# A nanobody against a Rhizobiaceae DUF2783 protein, mutation by mutation

The starting design is a 113-residue nanobody set against a largely helical patch of a DUF2783 domain-containing protein from Rhizobiaceae. All structures and binding outcomes here are computed predictions, with no affinity measurements behind them.

Target sequence: MKTIDNSTHTIAKPPLSPPDISLVERAFLRSLDMLHLSTRDPEAVRLAALAIHLFQTGLHDEDFLRRALLEAGEQRDDR

Starting nanobody: QVQLQESGGGLVQPGGSLRLSCAASGTTFRSIIMGWYRQAPGKERELVASIINGGTTGYAESVEGRFTISRDNVKNTLYLQMNSLKPEDTAMYYCRDLLSSSWGQGTQVTVSS

Here is the predicted structure of the unmutated complex.
């Protein structure tokens, strides 16, 4: 996992690996289930982008990431 | 916009303790998740502790049991209590609202015998 590239090569953030994508997807889908949202809900689109962002900030624990997404969905409870 | 100012760093002997503070201003009252990062010379910046609004916390394995993150929503202040400090904890420490892309200037922690 790389959060800052400061060695000798071009400064580009690496893409998520297949296991990382799977972890993010599981956390995201579980959070939608707990929020009673479908993947077609506009809020789900926002939470998907947020899940990727939070993973890239260093949240690599699936359960913690899911809890963060749930809190984010509940704070935007103005549906 | 979140404005963050870290403080509380310093020089301490191995086994010692420090408490870092992060004063938050602007629109931080609605921050959902905050964290502390550290970056040692020549190393990547790493997340060491995080706290979700509502109180759930998470820690990097290397600091679990020694560091405690907390927040005071009245004072808009994030804390990192660091106990049993080791030389490998030497780093610049940053607080961050994890929903933001902004970083503060950090506070230096040096653990030296």

Numbering runs sequentially along each chain rather than following an antibody scheme.

In CDR1, the binder's Ile32 lies against the target's Glu71, Ala72 and Gln75, and its Ile33 against Leu59 and Phe64. CDR2 surrounds that phenylalanine with Ser50, Ile52 and Thr56, while Asn53 touches the target's Glu71. In CDR3, Leu98 and Leu99 cover the target's stretch from Leu50 to Leu59. The framework contributes too: Tyr37 hydrogen-bonds to the backbone of the target's Thr57, and Leu47 rests on its Gly58 and Leu59.

Each round mutates the current lead, the best design so far, and is judged against it.

## CDR1 and the target's Phe64

Round 1 tries I32P+I33L, replacing the isoleucines that meet the target's Glu71, Ala72 and Gln75 on one side and Leu59 and Phe64 on the other. Predicted affinity is far lower, and no reliable binding pose emerges. Proline restricts the backbone and may distort CDR1, though the leucine could share the blame.

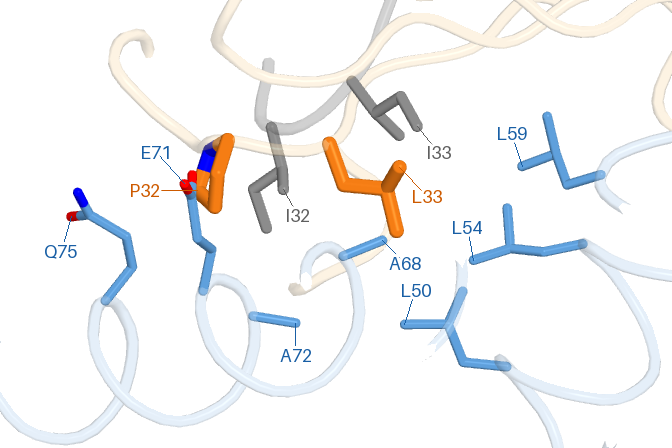
I32P+I33L near the target's Leu59, Glu71, Ala72 and Gln75, with old side chains in gray, new ones in orange and target residues in blue. Each close-up shows one of several predicted models, with close polar atoms joined by dashes; the text follows the consensus of the predictions, so the two can differ.

Round 2 brings I33V+I52L. The binder's Ile33 touches the target's Leu59 and Phe64, and Ile52 spans Phe64, Arg67, Ala68 and Glu71. The pair comes out ahead in the prediction and becomes the current lead. Val33 keeps only Phe64, Leu52 keeps all its partners, and the backbone of the binder's Arg30 gains a hydrogen bond to the target's Gln75. Both side chains remain hydrophobic, so the gain probably reflects better shape around Phe64.

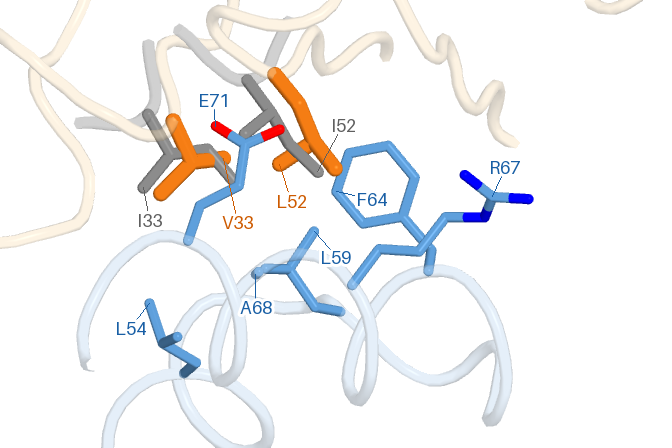
I33V+I52L with the target's Leu59, Phe64, Arg67, Ala68 and Glu71.

## CDR3 and the neighboring loops

In round 3, V33I+L99W alters the valine on the target's Phe64 and the leucine on its Leu50 and Leu54. The variant underperforms badly in silico. Ile33 regains Leu59 and Trp99 trades Leu54 for Ala72, but the nanobody moves, losing the Arg30 hydrogen bond and Ile32's contact with the target's Glu71. The added bulk may push it out of place.

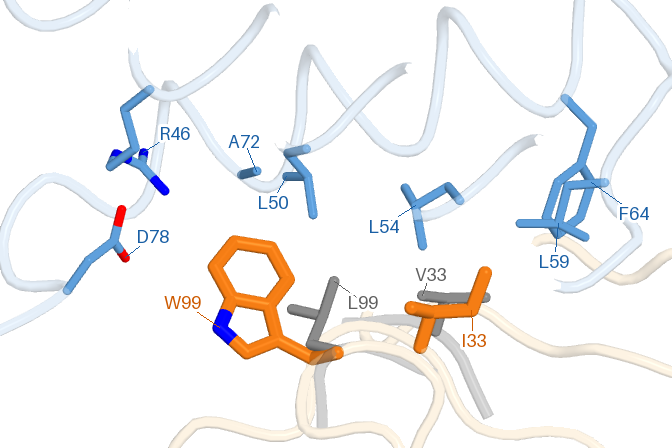
V33I+L99W among the target's Leu50, Leu54, Leu59, Phe64 and Ala72.

Round 4 tests R30Q+L98H. Arg30 bonds through its backbone to the target's Gln75, while Leu98 does likewise to His53 and leans on Thr57 and Leu59. Predicted affinity is about the same, so the lead stays. His98 keeps those contacts and adds a hydrogen bond to the target's Thr57, but Gln30 only grazes Gln75. The nanobody also resettles, parting Ile32 from the target's Glu71 and Leu47 from its Leu59. Gains and losses may cancel.

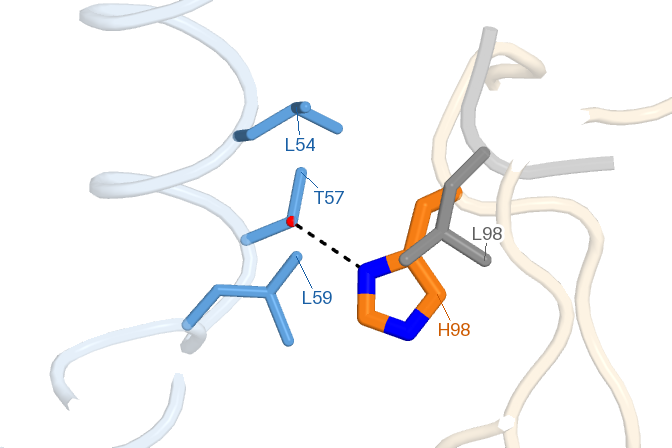
L98H beside the target's Leu54, Thr57 and Leu59.

L52F+L99F, in round 5, puts rings in place of the leucine spanning the target's Phe64, Arg67, Ala68 and Glu71 and the one on Leu50 and Leu54. The design is predicted to bind much worse and cannot be placed with confidence. Crowding at either site is plausible.

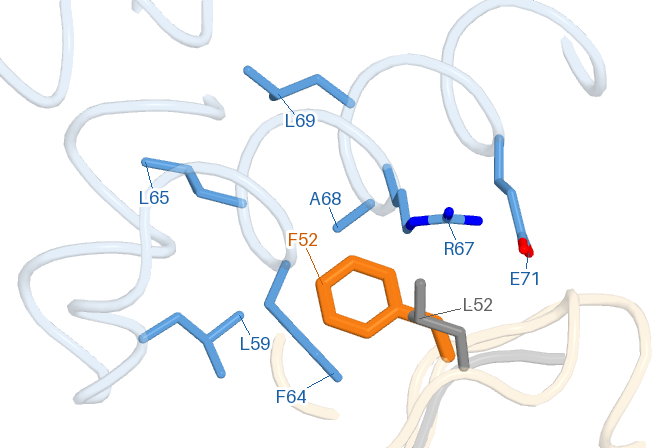
L52F, with the variant overlaid on the lead's pose, near the target's Phe64, Arg67, Ala68 and Glu71.

Round 6 applies I32Y+L98F, where Ile32 meets the target's Glu71, Ala72 and Gln75, and Leu98 meets His53, Thr57 and Leu59. It comes out far behind in the prediction. Tyr32 lets go of Glu71, and Phe98 reaches the target's Leu54 as the binder's Leu99 loses it. The ring at 98 may simply displace its neighbor, although either mutation could be costly.

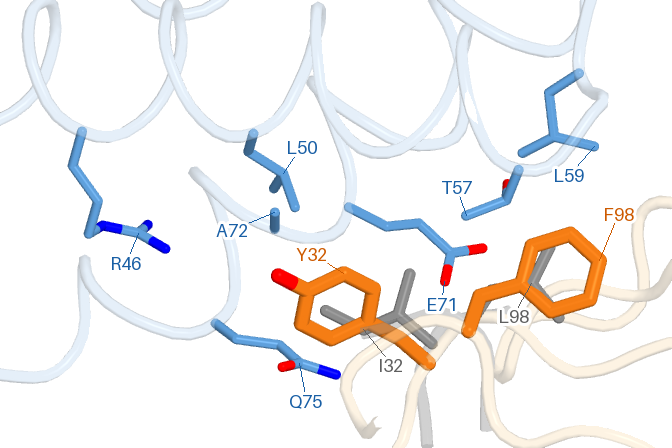
I32Y+L98F with the target's Thr57, Leu59, Glu71, Ala72 and Gln75.

Round 7 changes the same residues, with the same starting contacts, through I32L+L98T. The prediction is essentially level, and neither mutation is kept. Leu32 holds the target's Glu71 and Ala72 but not Gln75, while Thr98 only brushes the surface and lacks the His53 bond. New contacts from Val33 to the target's Leu59 and from Leu99 to its His53 may compensate.

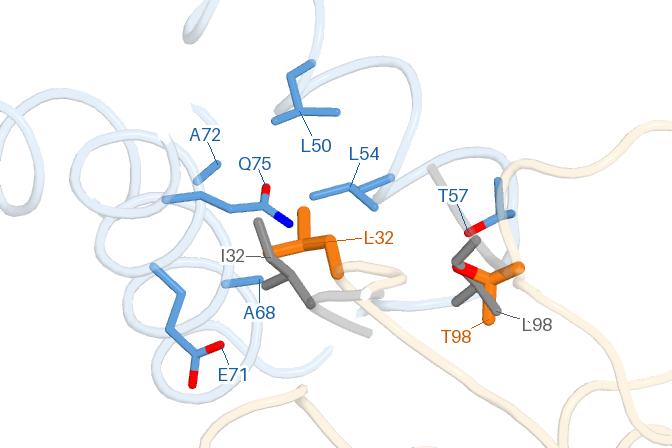
I32L+L98T near the target's Leu54, Thr57, Glu71, Ala72 and Gln75.

Round 8 turns to L52A+G54N. The binder's Leu52 covers the target's helix from Phe64 to Glu71, and its Gly54 makes a backbone hydrogen bond to Glu71. Predicted affinity drops sharply, with no dependable pose. Alanine probably leaves a hollow where leucine fitted, but the asparagine's effect cannot be separated out.

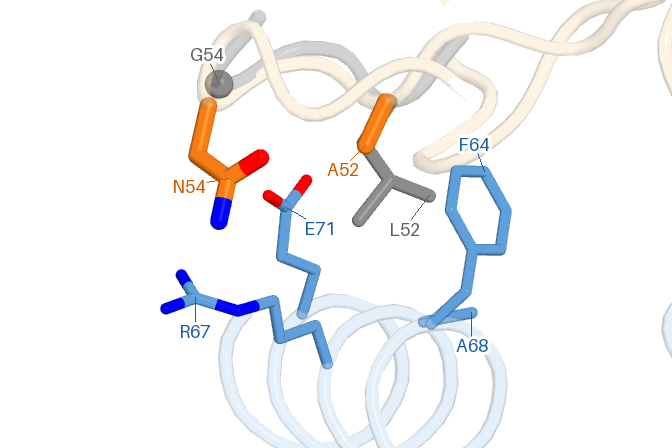
L52A+G54N, with the variant overlaid on the lead's pose, beside the target's Phe64, Arg67, Ala68 and Glu71.

Round 9 tests L99W alone, replacing the contact with the target's Leu50 and Leu54. It underperforms in silico. Trp99 gives up both leucines for Ala72 and a backbone hydrogen bond to His53, and the binder's Arg30 loses its bond to Gln75. Tryptophan seems too large for this spot. The steeper fall in round 3 suggests that restoring Ile33 carried an additional cost there.

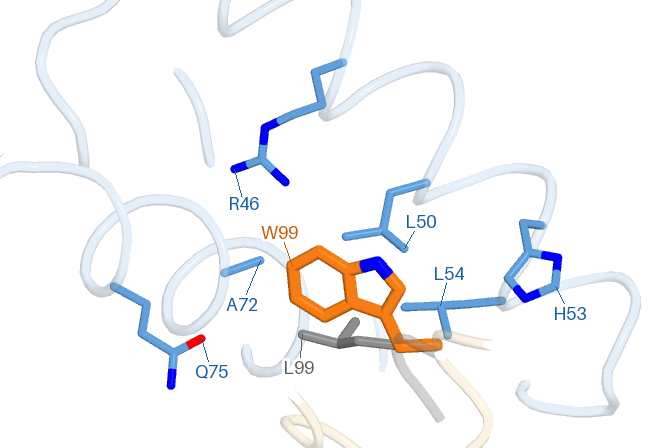
L99W with the target's Leu50, His53, Leu54 and Ala72.

## Around the target's Glu71

Round 10 combines I32L+S101D. Ile32 sits on the target's Glu71, Ala72 and Gln75, whereas Ser101 has no consistent partner. This design is predicted to bind better and takes over as the current lead. Leu32 keeps Glu71 and Ala72, Asp101 makes no lasting contact, and both the Arg30 hydrogen bond and Leu99's hold on the target's Leu54 disappear. The contacts do not explain the gain, and neither mutation can be credited alone.

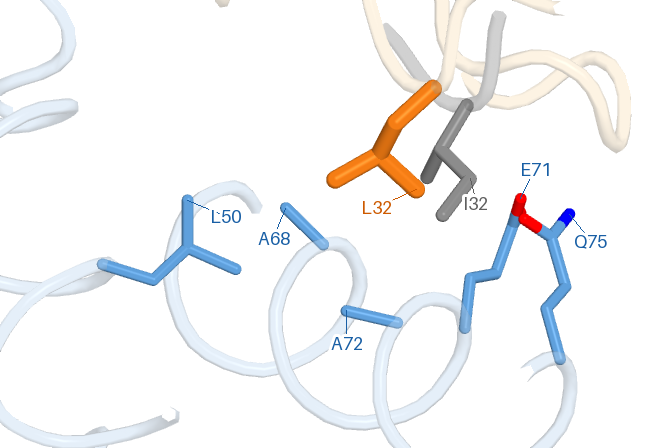
I32L near the target's Ala68, Glu71, Ala72 and Gln75.

In round 11, G54H gives a side chain to the binder glycine whose backbone bonds to the target's Glu71. Predicted affinity is lower. His54 keeps that bond, lies against Glu71 and hydrogen-bonds to it through the ring, so the contacts offer no explanation. One possibility is that a bulky residue strains this turn.

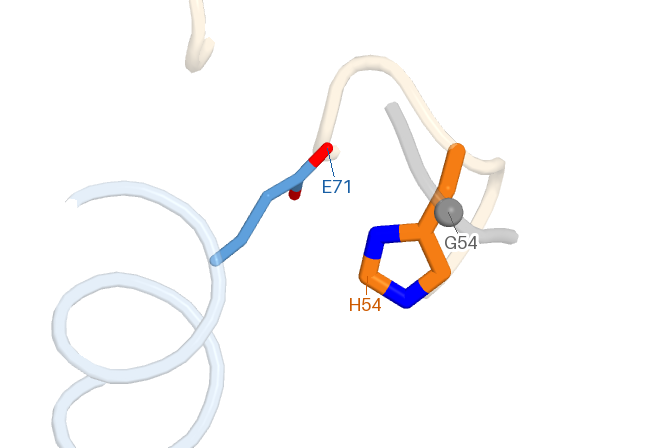
G54H beside the target's Glu71.

Round 12 makes I51L+L99Y. Ile51 only skims the target's Phe64, and Leu99 now lightly touches Leu50, His53 and Leu54. The pair comes out behind in the prediction. Leu51 remains peripheral and Tyr99 settles on the target's Leu50, but the nanobody reorients, taking Leu32 off Glu71 and Val33 off Phe64. This fits the earlier trouble with rings at 99, although I51L may contribute.

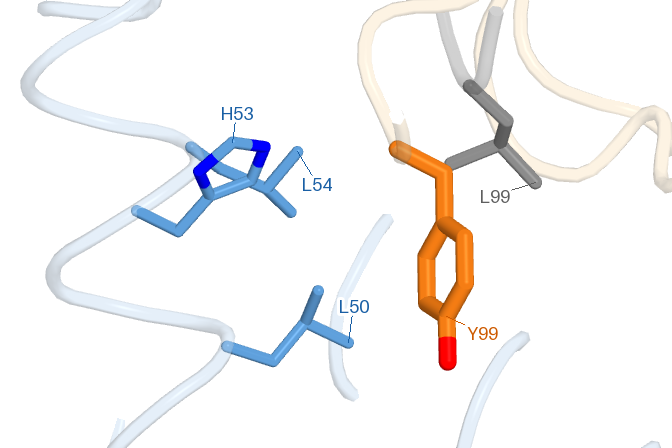
L99Y with the target's Leu50, His53 and Leu54.

Round 13 pairs L32F+G54P, changing the leucine on the target's Glu71 and Ala72 and the glycine bonded to Glu71. The variant is predicted to bind far worse. Phe32 adds the target's Ala68, but Pro54 has no stable contact. In the altered pose, the binder's Arg96 meets the target's Thr57 and Leu47 leaves Leu59. Proline has no backbone NH to donate, which likely explains the lost Glu71 bond, though the ring at 32 may also hurt.

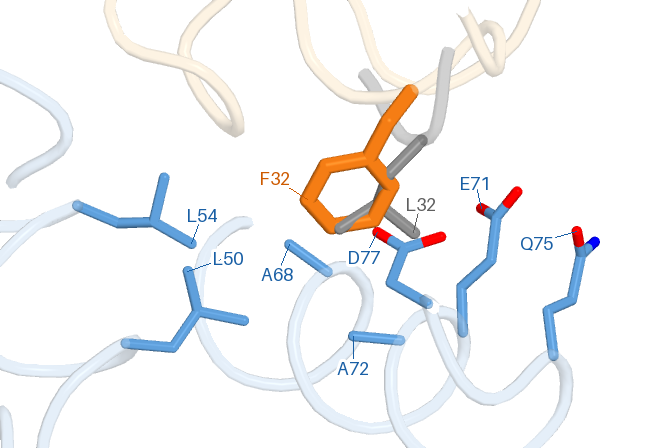
L32F among the target's Ala68, Glu71, Ala72 and Gln75.

## CDR2 along the target's Phe64 helix

Round 14 introduces T57Y at a binder threonine that hardly reaches the target's Phe64. It underperforms the current lead in silico. Tyr57 gets no better grip, and contacts rearrange elsewhere: Leu32, Arg96 and Leu99 pick up the target's Gln75, Thr57 and Leu54, respectively, while Val33 loses Phe64 and Leu47 loses Leu59. Those central hydrophobic contacts may be worth more than the ones gained.

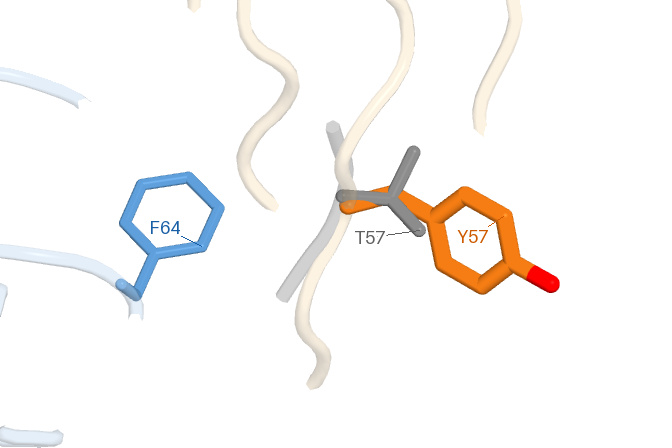
T57Y near the target's Phe64.

Next door, round 15 makes G58N at a binder glycine that also just grazes the target's Phe64. Predicted affinity is higher, making this the current lead. Asn58 rests against the target's Asp61 and Phe64. It likely fills unused space, with a small polar amide suited to the boundary between an acidic residue and an aromatic ring.

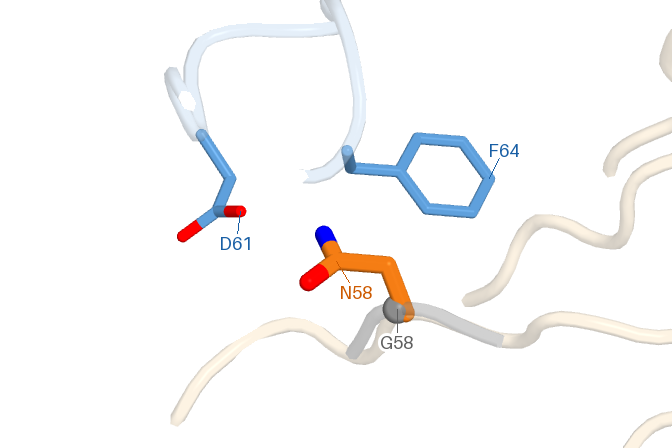
G58N with the target's Asp61 and Phe64.

Round 16 tries N58G+R96F, removing the asparagine on the target's Asp61 and Phe64 and replacing an arginine that faintly touches its Thr57. The design falls far behind in the prediction and yields no trustworthy pose. The previous lead docked with Gly58, so R96F is the likely cause of that collapse. Arg96 may support the binder's own structure, or a ring may not fit there.

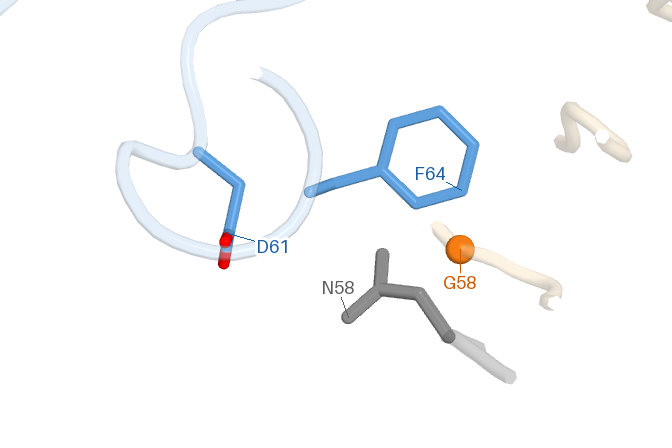
N58G beside the target's Asp61 and Phe64.

Round 17 tests G54S at the binder's backbone link to the target's Glu71. Predicted binding is effectively unchanged, and glycine stays. Ser54 preserves the link and adds a side-chain hydrogen bond to Glu71. As with histidine, extra bonding brings no benefit, perhaps because water already satisfies the glutamate. The smaller serine is at least tolerated.

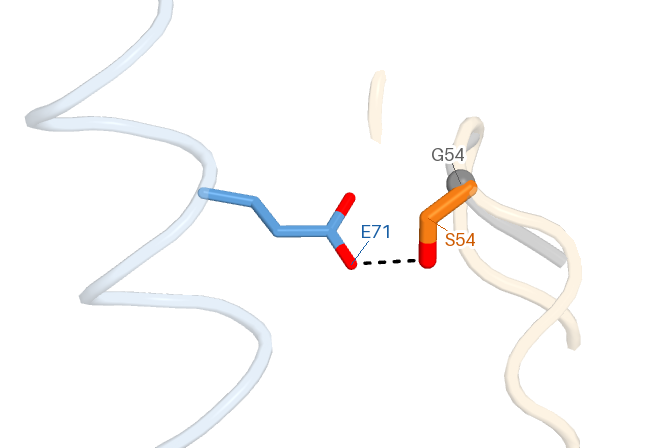
G54S next to the target's Glu71.

Round 18 applies L52I to the leucine on the target's Phe64, Arg67, Ala68 and Glu71. The variant is predicted to bind worse. Ile52 touches the same residues, but the binder's Leu47 loses the target's Leu59. Isoleucine branches closer to the backbone and may seat the nanobody differently, which supports a role for I52L in round 2.

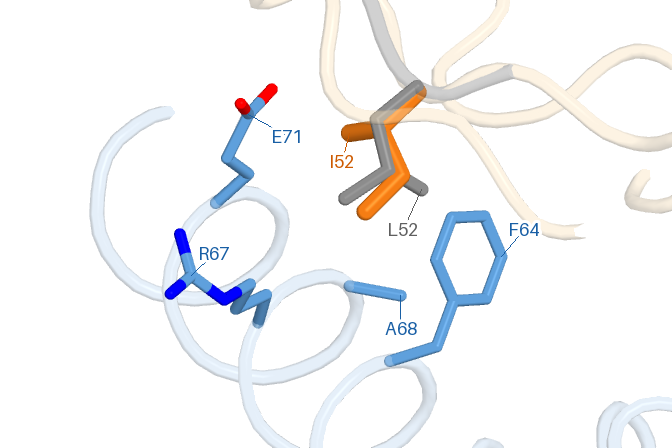
L52I, with the previous binder overlaid on the new pose, by the target's Phe64, Arg67, Ala68 and Glu71.

## The whole interface

The best design is the round 15 lead, carrying I32L+I33V+I52L+G58N+S101D. Its predicted affinity is far higher than that of the starting nanobody, and its interface is modeled with confidence.

Final nanobody: QVQLQESGGGLVQPGGSLRLSCAASGTTFRSLVMGWYRQAPGKERELVASILNGGTTNYAESVEGRFTISRDNVKNTLYLQMNSLKPEDTAMYYCRDLLSDSWGQGTQVTVSS

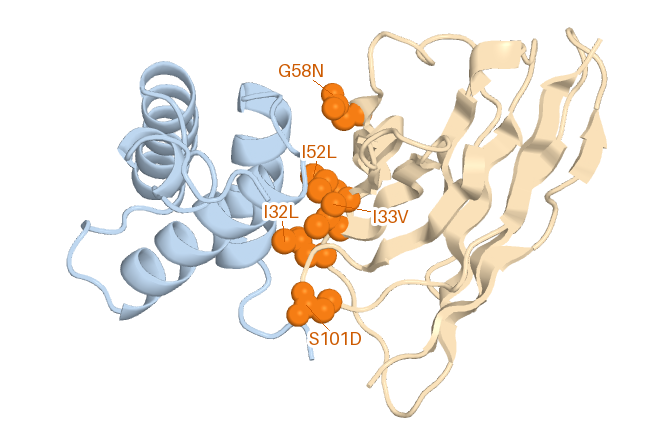
The final complex, with the target in pale blue, the binder in pale orange and side chains that differ from the start as orange spheres.

The predictions favor a close, mostly aliphatic fit around the target's Phe64: valine at binder position 33, leucine rather than isoleucine at 52, and the original Ser50 and Thr56 alongside. Asparagine at 58 extends that patch toward the target's Asp61. Near the target's Glu71, they favor leucine at 32, adopted together with Asp101, and glycine or serine at 54 to keep the backbone hydrogen bond.

Across the interface, the framework's Tyr37 and Leu47 hold the target's Thr57 to Leu59 stretch. Leu98 covers the same area and bonds through its backbone to His53, though histidine and threonine were tolerated there in paired mutations. Position 99 does best with its original leucine.

The main thing to avoid is bulk. Every variant placing phenylalanine, tyrosine or tryptophan at binder position 32, 52, 57, 96, 98 or 99 is predicted to bind worse, as are those with proline at 32 or 54 or alanine at 52, although many of these came in pairs. Extra hydrogen bonds bring no predicted gain in these rounds, and the target appears to reward modest side chains that leave the packing on Phe64 and Leu59 undisturbed.